# Side-chain replacements in a nanobody interface with a pentatricopeptide repeat protein

## The chemical problem of the site

The target is a pentatricopeptide repeat-containing protein from Liliopsida, possibly a single domain of it. Such proteins are built from paired helices and are best known for binding RNA. The binding effects described here were computed, as were the structures; none was measured in a laboratory.

Target: MKTPFNDDNAVSNSLVDSYAKCGNILYTRKVFDLMKEHDVISWNSLISGYAVHGLGIDALSLFRKMIDEGPKPME

Starting nanobody: QVQLVESGGGLVQAGGSLRLSCAASGSISRLLLMGWYRQAPGKQRDFLAVISLGGETDYADSVKGRFTISRDNAKNTAYLQMNSLKVEDTAVYYCAALALSGGFSMYWGQGTQVTVSS

Residues are numbered sequentially along each chain. The site is mostly helical and chemically mixed. Target residues I47, V52, L60, F63 and I67 offer a greasy surface, while N44, S48, R64 and D68 interrupt it with polar or charged groups, and a loop from G70 to P73 closes one end. A binder must cover the nonpolar patches without leaving the polar groups unsatisfied.

In the starting model, binder L33 lay against target A59 and F63, V50 against L60 and F63, and D58 formed a salt bridge with R64. From CDR3, L98 met I47, F104 met S48 and V52, and M106 met F63 and M66. Framework residues Y37, R45, F47 and W108 covered the I67 end.

## CDR3 over N44, I47 and S48

The first step was S105G. Binder S105 made only slight contact with target N44. The predicted affinity of the S105G variant, set against the reference, came out about even, and the reference was kept. G105 touched N44 just as lightly, so there was probably little side-chain contact to lose.

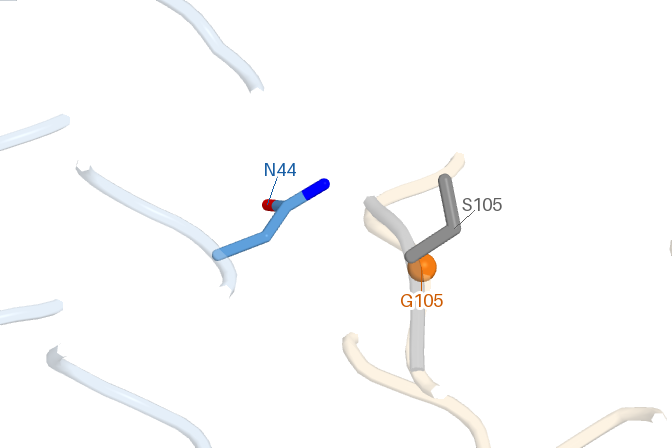
S105G beside target N44, with the old side chain in gray, the new one in orange and the target in blue. In every panel, a dashed line is a polar contact in that particular model; only those that persist from model to model count as bonds in the text.

The next step was L98G, removing a side chain that lay on target I47. Owing to L98G, the modelled complex stayed about as strong as before, and the reference did not change. G98 had no lasting contact, but binder F104 now reached I47, which may have made up for the loss.

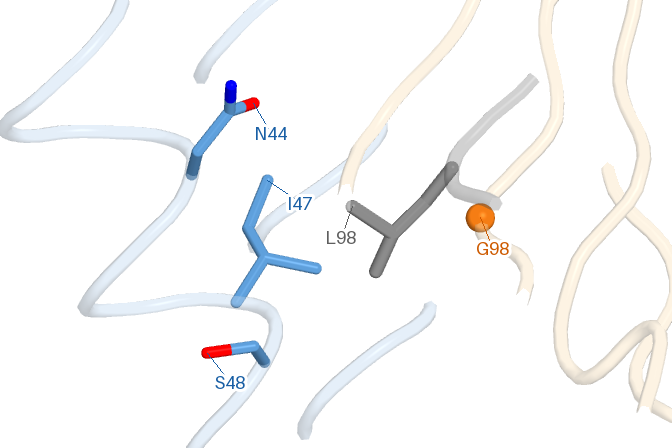
L98G near target N44, I47 and S48.

L98A followed, again replacing the leucine on I47. The binder bearing L98A was predicted to stick to the target about as well as the reference, which remained in place. A98 also lacked a lasting contact, while F104 moved onto N44 and I47, a similar likely compensation.

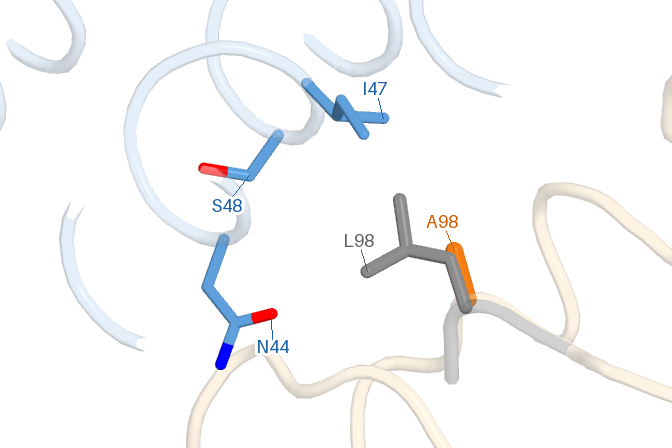
L98A near target N44, I47 and S48.

In L98T, the same leucine gave way to threonine. The predicted affinity of the L98T variant came out ahead of the reference, and T98 was carried forward. T98 itself only grazed N44, I47 and S48, but binder L32 gained S48 and V52, and L33 gained I47; M106 lost F63. Threonine's hydroxyl may suit this partly polar spot. Smaller size alone does not explain the result, since glycine and alanine brought no gain.

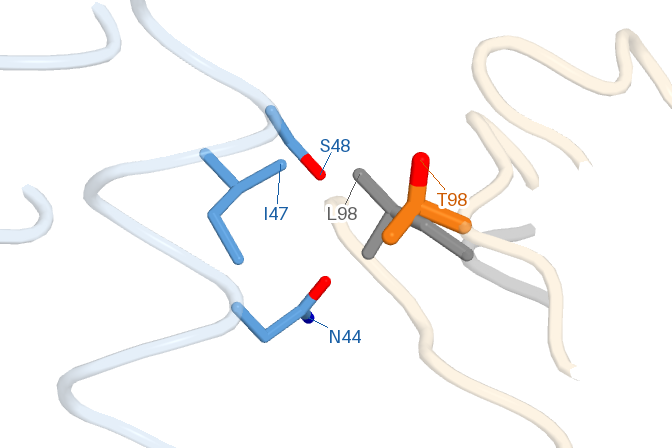
L98T near target N44, I47 and S48.

## CDR1 and CDR2 over the nonpolar helices

The next step joined L32W/L33F/S105N. In the reference, L32 packed against target S48, A51 and V52, L33 against I47, A51, A59 and F63, and S105 grazed N44. Owing to L32W/L33F/S105N, the complex was predicted to weaken greatly, and the reference stood. No reliable pose emerged, so new contacts cannot be described. The bulky aromatic rings may have been too large for this surface, but the three effects were not separated.

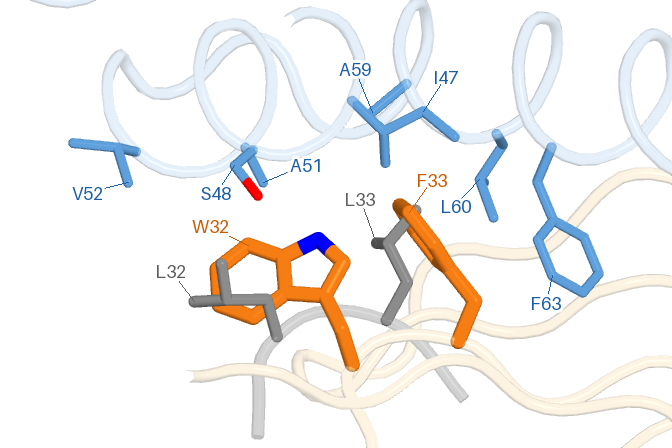
L32W and L33F near target I47, S48, A51, V52, A59, L60 and F63.

S52T/F104Y came next. S52 slightly touched target L60; F104 packed against A20, K21, S45, S48 and G49, and its backbone hydrogen-bonded to N44. The binder bearing S52T/F104Y was predicted to stick to the target worse than the reference, which was retained. T52 gained packing on G56 and L60, but Y104 kept only K21. The contacts lost at 104 are the likelier cause, though the pair was not split.

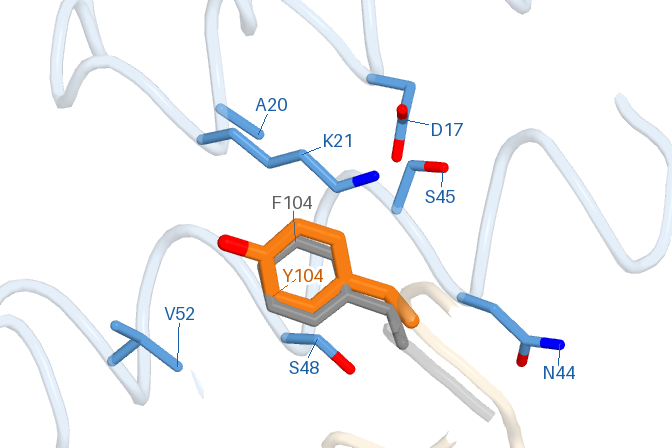
F104Y near target D17, A20, K21, N44, S45, S48 and V52.

D58E altered a residue that packed on target L60 and formed a salt bridge with R64. The predicted affinity of the D58E variant was about even with that of the reference, which was left unchanged. E58 kept both contacts and added hydrogen bonds to the side chain and backbone of S61. The shared negative charge probably preserved the pairing with R64; the extra bonds brought no predicted gain.

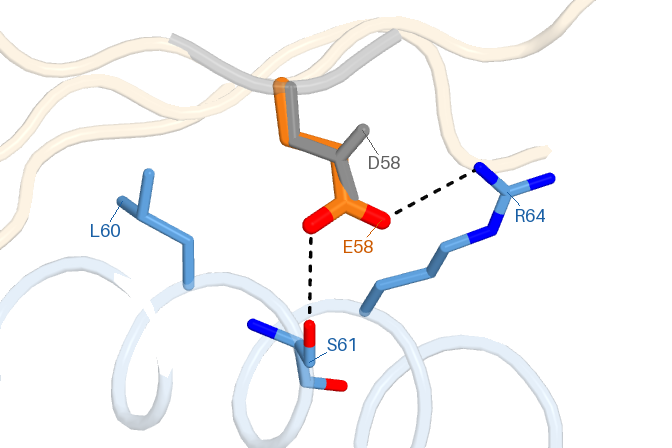
D58E near target L60, S61 and R64.

V50A/S52N changed two neighbours in CDR2: V50 packed on target L60 and F63, and S52 grazed L60. Owing to V50A/S52N, the modelled complex strengthened, and both replacements entered the reference. A50 kept F63, and L33 took up L60. N52 packed on G56 and L60, and its side chain hydrogen-bonded to the backbone of G56. That polar contact may have helped, but the share of each replacement is unknown.

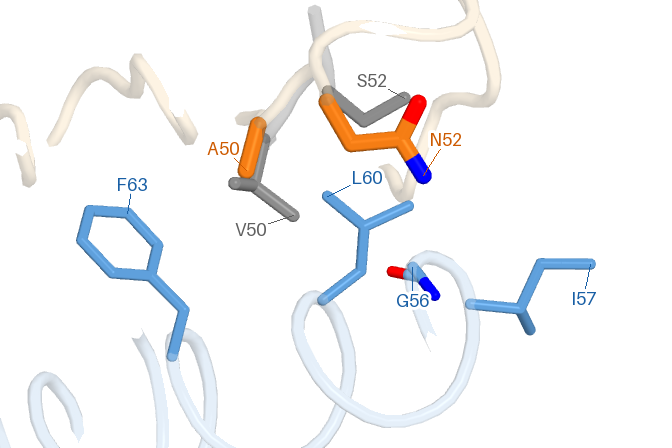
V50A and S52N near target G56, I57, L60 and F63.

## CDR3 again, and the base of CDR1

T98L/F104G/S105I changed three CDR3 positions. T98 grazed target N44, I47 and S48; F104 packed on A20, K21, S48, G49 and V52, with a backbone hydrogen bond to N44; S105 grazed N44. The binder bearing T98L/F104G/S105I was predicted to stick about as well as the reference, which was not replaced. L98 packed on I47 and S48, while G104 and I105 made only slight contacts. A new backbone hydrogen bond from G103 to S48, with M106 on F63 and W108 on M66, may have balanced the loss of the phenylalanine.

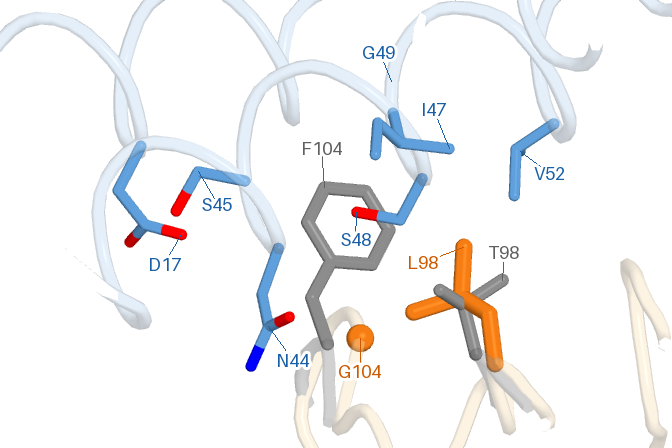
T98L and F104G near target D17, N44, S45, I47, S48, G49 and V52.

R30Q/G35R followed. R30 lightly touched target V52, and G35 lightly touched F63. The predicted affinity of the R30Q/G35R variant fell far behind that of the reference, which was kept. No trustworthy pose was obtained. A long, charged arginine in place of glycine beside nonpolar F63 is a plausible cause, but R30Q was not tested alone.

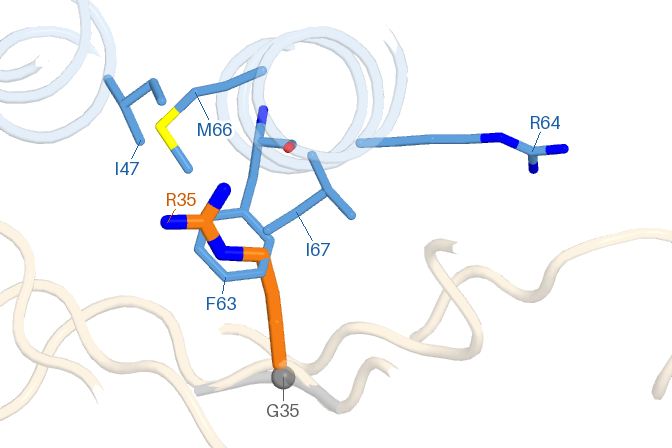
G35R laid onto the earlier design's pose, near target I47, F63, R64, M66 and I67.

L32F/Y59Q replaced L32, which packed on target S48, A51 and V52, and Y59, whose backbone hydrogen-bonded to R64. Owing to L32F/Y59Q, the complex was predicted to weaken severely, and neither replacement was adopted. F32 met A51 and A59 but lost S48 and V52; Q59 only grazed R64, without the backbone bond. L33 also lost I47. The lost contacts may explain the drop, without showing which replacement mattered more.

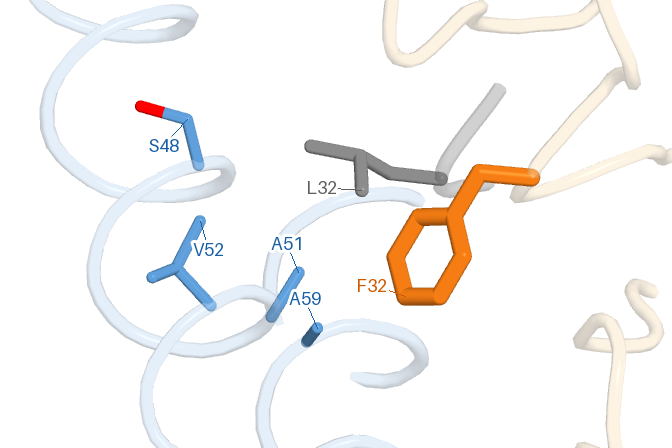
L32F near target S48, A51, V52 and A59.

I51P/D58N altered I51, which lightly touched target L60, and D58, which was salt-bridged to R64. The binder bearing I51P/D58N was predicted to stick to the target far worse than the reference, which stood. No dependable pose was available. Neutral asparagine cannot form the salt bridge, a likely contributor, though the proline may also have done harm.

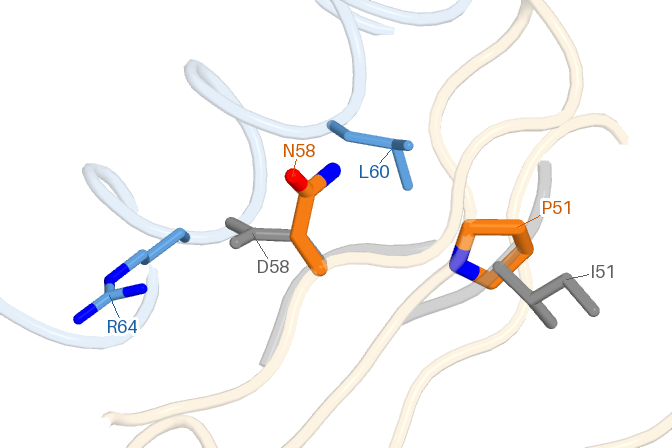
I51P and D58N laid onto the earlier design's pose, near target L60 and R64.

## The nonpolar centre and its edges

L33I/T98L/F104G came next. L33 packed on target I47, A59, L60 and F63; T98 grazed N44, I47 and S48; F104 covered A20, K21, S48, G49 and V52, and its backbone bonded to N44. The predicted affinity of the L33I/T98L/F104G variant came out ahead, and all three replacements were carried forward. I33 kept A59, L60 and F63, and L98 packed on N44, I47 and S48, while G104 only grazed N44. The F47 backbone gained a hydrogen bond to D68. Leucine's nonpolar cover of I47 may have helped, but the gain cannot be assigned to one replacement.

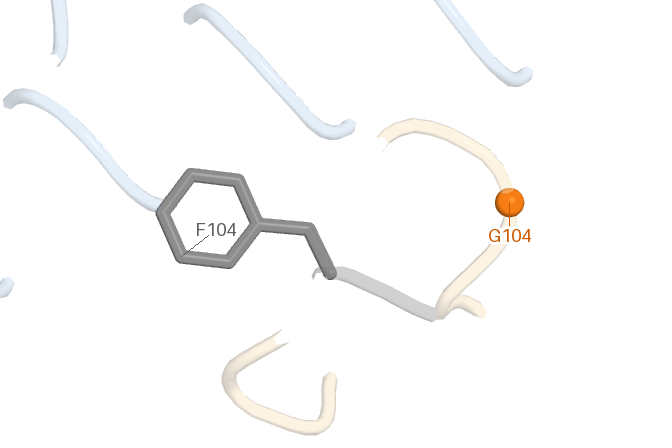
F104G, with the old binder laid onto the new pose and no target residue close enough to be drawn.

G35T replaced a glycine that lightly touched target F63. Owing to G35T, the modelled complex weakened, and G35 was retained. T35 packed on F63, but A50 lost its own contact there, while D58 gained L60. The larger side chain may have crowded A50 away from F63.

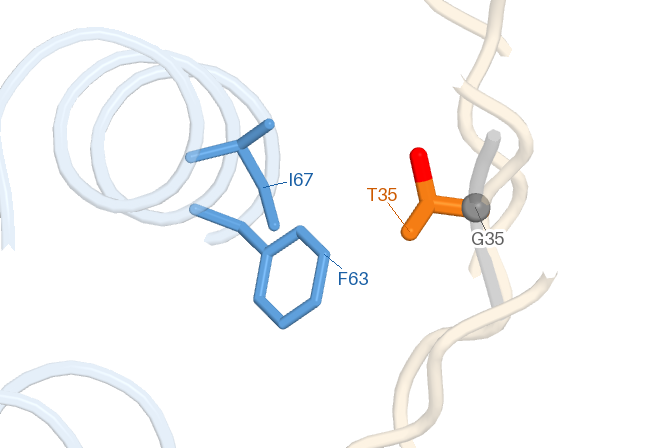
G35T near target F63 and I67.

I33L/A50V/D58E changed I33, on target A59, L60 and F63; A50, on F63; and D58, salt-bridged to R64. The binder bearing I33L/A50V/D58E was predicted to stick worse than the reference, which remained. L33 lost L60, V50 gained it, and L98 lost N44. E58 kept the salt bridge and added bonds to S61. Since D58E alone had been neutral in an earlier background, positions 33 and 50 are the likelier source, but the contacts do not settle it.

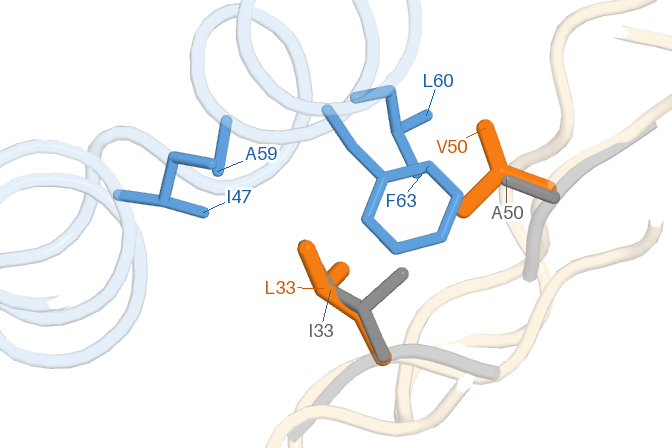
I33L and A50V near target I47, A59, L60 and F63.

L100Y changed a CDR3 leucine that packed on target V52. The predicted affinity of the L100Y variant exceeded that of the reference, and Y100 was carried forward. Y100 kept V52 and added S48. The larger aromatic side chain, with its polar hydroxyl, probably suits this mixed pair.

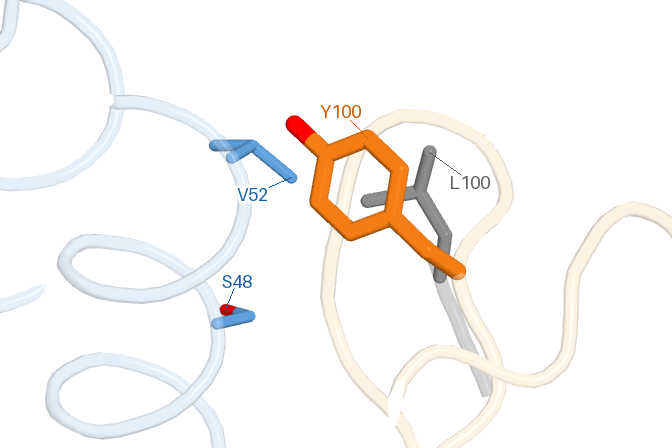
L100Y near target S48 and V52.

Y59L/G104L/S105I altered Y59 and G104, whose backbones hydrogen-bonded to target R64 and N44 respectively, and S105, which grazed N44. Owing to Y59L/G104L/S105I, the complex was predicted to weaken greatly, and the reference was kept. L59 only brushed R64, while L104 and I105 had no lasting contact; L32 also lost S48 and V52. Loss of the two backbone bonds is a likely cause, with the individual shares unresolved.

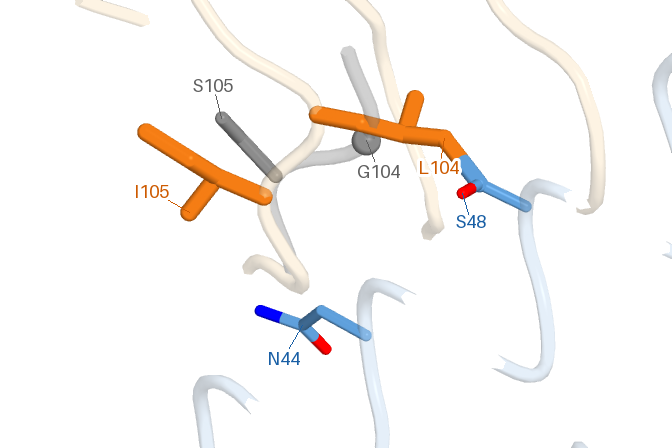
G104L and S105I near target N44 and S48.

G35R/D58I replaced G35, which lightly touched target F63, and D58, which paired with R64. The binder bearing G35R/D58I was predicted to stick far worse than the reference, which stayed unchanged. No pose was reliable enough to interpret. Uncharged isoleucine cannot pair with R64, but the arginine may have contributed too.

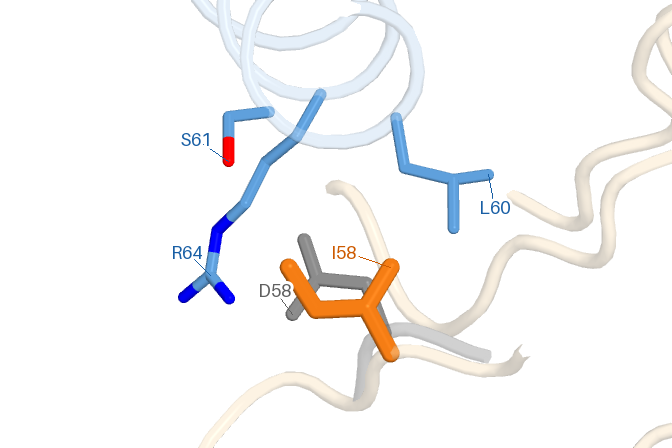
D58I laid onto the earlier design's pose, near target L60, S61 and R64.

## The resulting interface

The best design overall was the one completed by L100Y. It differs from the start by L33I/V50A/S52N/L100Y/F104G, and its predicted binding was far better.

Final nanobody: QVQLVESGGGLVQAGGSLRLSCAASGSISRLLIMGWYRQAPGKQRDFLAAINLGGETDYADSVKGRFTISRDNAKNTAYLQMNSLKVEDTAVYYCAALAYSGGGSMYWGQGTQVTVSS

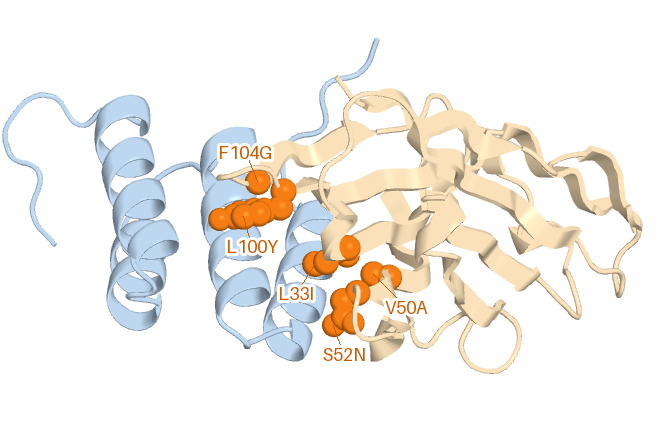
The whole final complex, with the target in pale blue, the binder in pale orange and the side chains that differ from the start as orange spheres.

## What this target wants from a binder

The predictions favor a compact, nonpolar centre. Leucine at 32 covers S48, A51 and V52; both larger aromatics tried there accompanied large losses, always in combinations. At 33, an aliphatic side chain faces A59 and F63, with isoleucine favored over leucine only in combined changes. Alanine at 50 likewise has only combined support. Glycine at 35 is better kept: threonine alone weakened the complex, and arginine appeared in two much weaker variants.

Polar contacts belong around this centre. Position 58 needs an acid facing R64; aspartate is the safe choice, and both uncharged substitutes appeared in much weaker combinations. Asparagine at 52 can bond to the G56 backbone, and tyrosine at 59 is best left alone, since both variants that changed it lost its backbone bond to R64.

In CDR3, tyrosine at 100 has the clearest support, spanning S48 and V52. Position 98 tolerates several side chains, and its best choice depends on its neighbours. Glycine at 104 was accepted in combinations, whereas tyrosine and leucine there accompanied losses. Position 105 contributes little contact. Y37, R45, F47, E56, M106 and W108 also line the final interface, but were never varied, so their importance is inferred from contacts alone.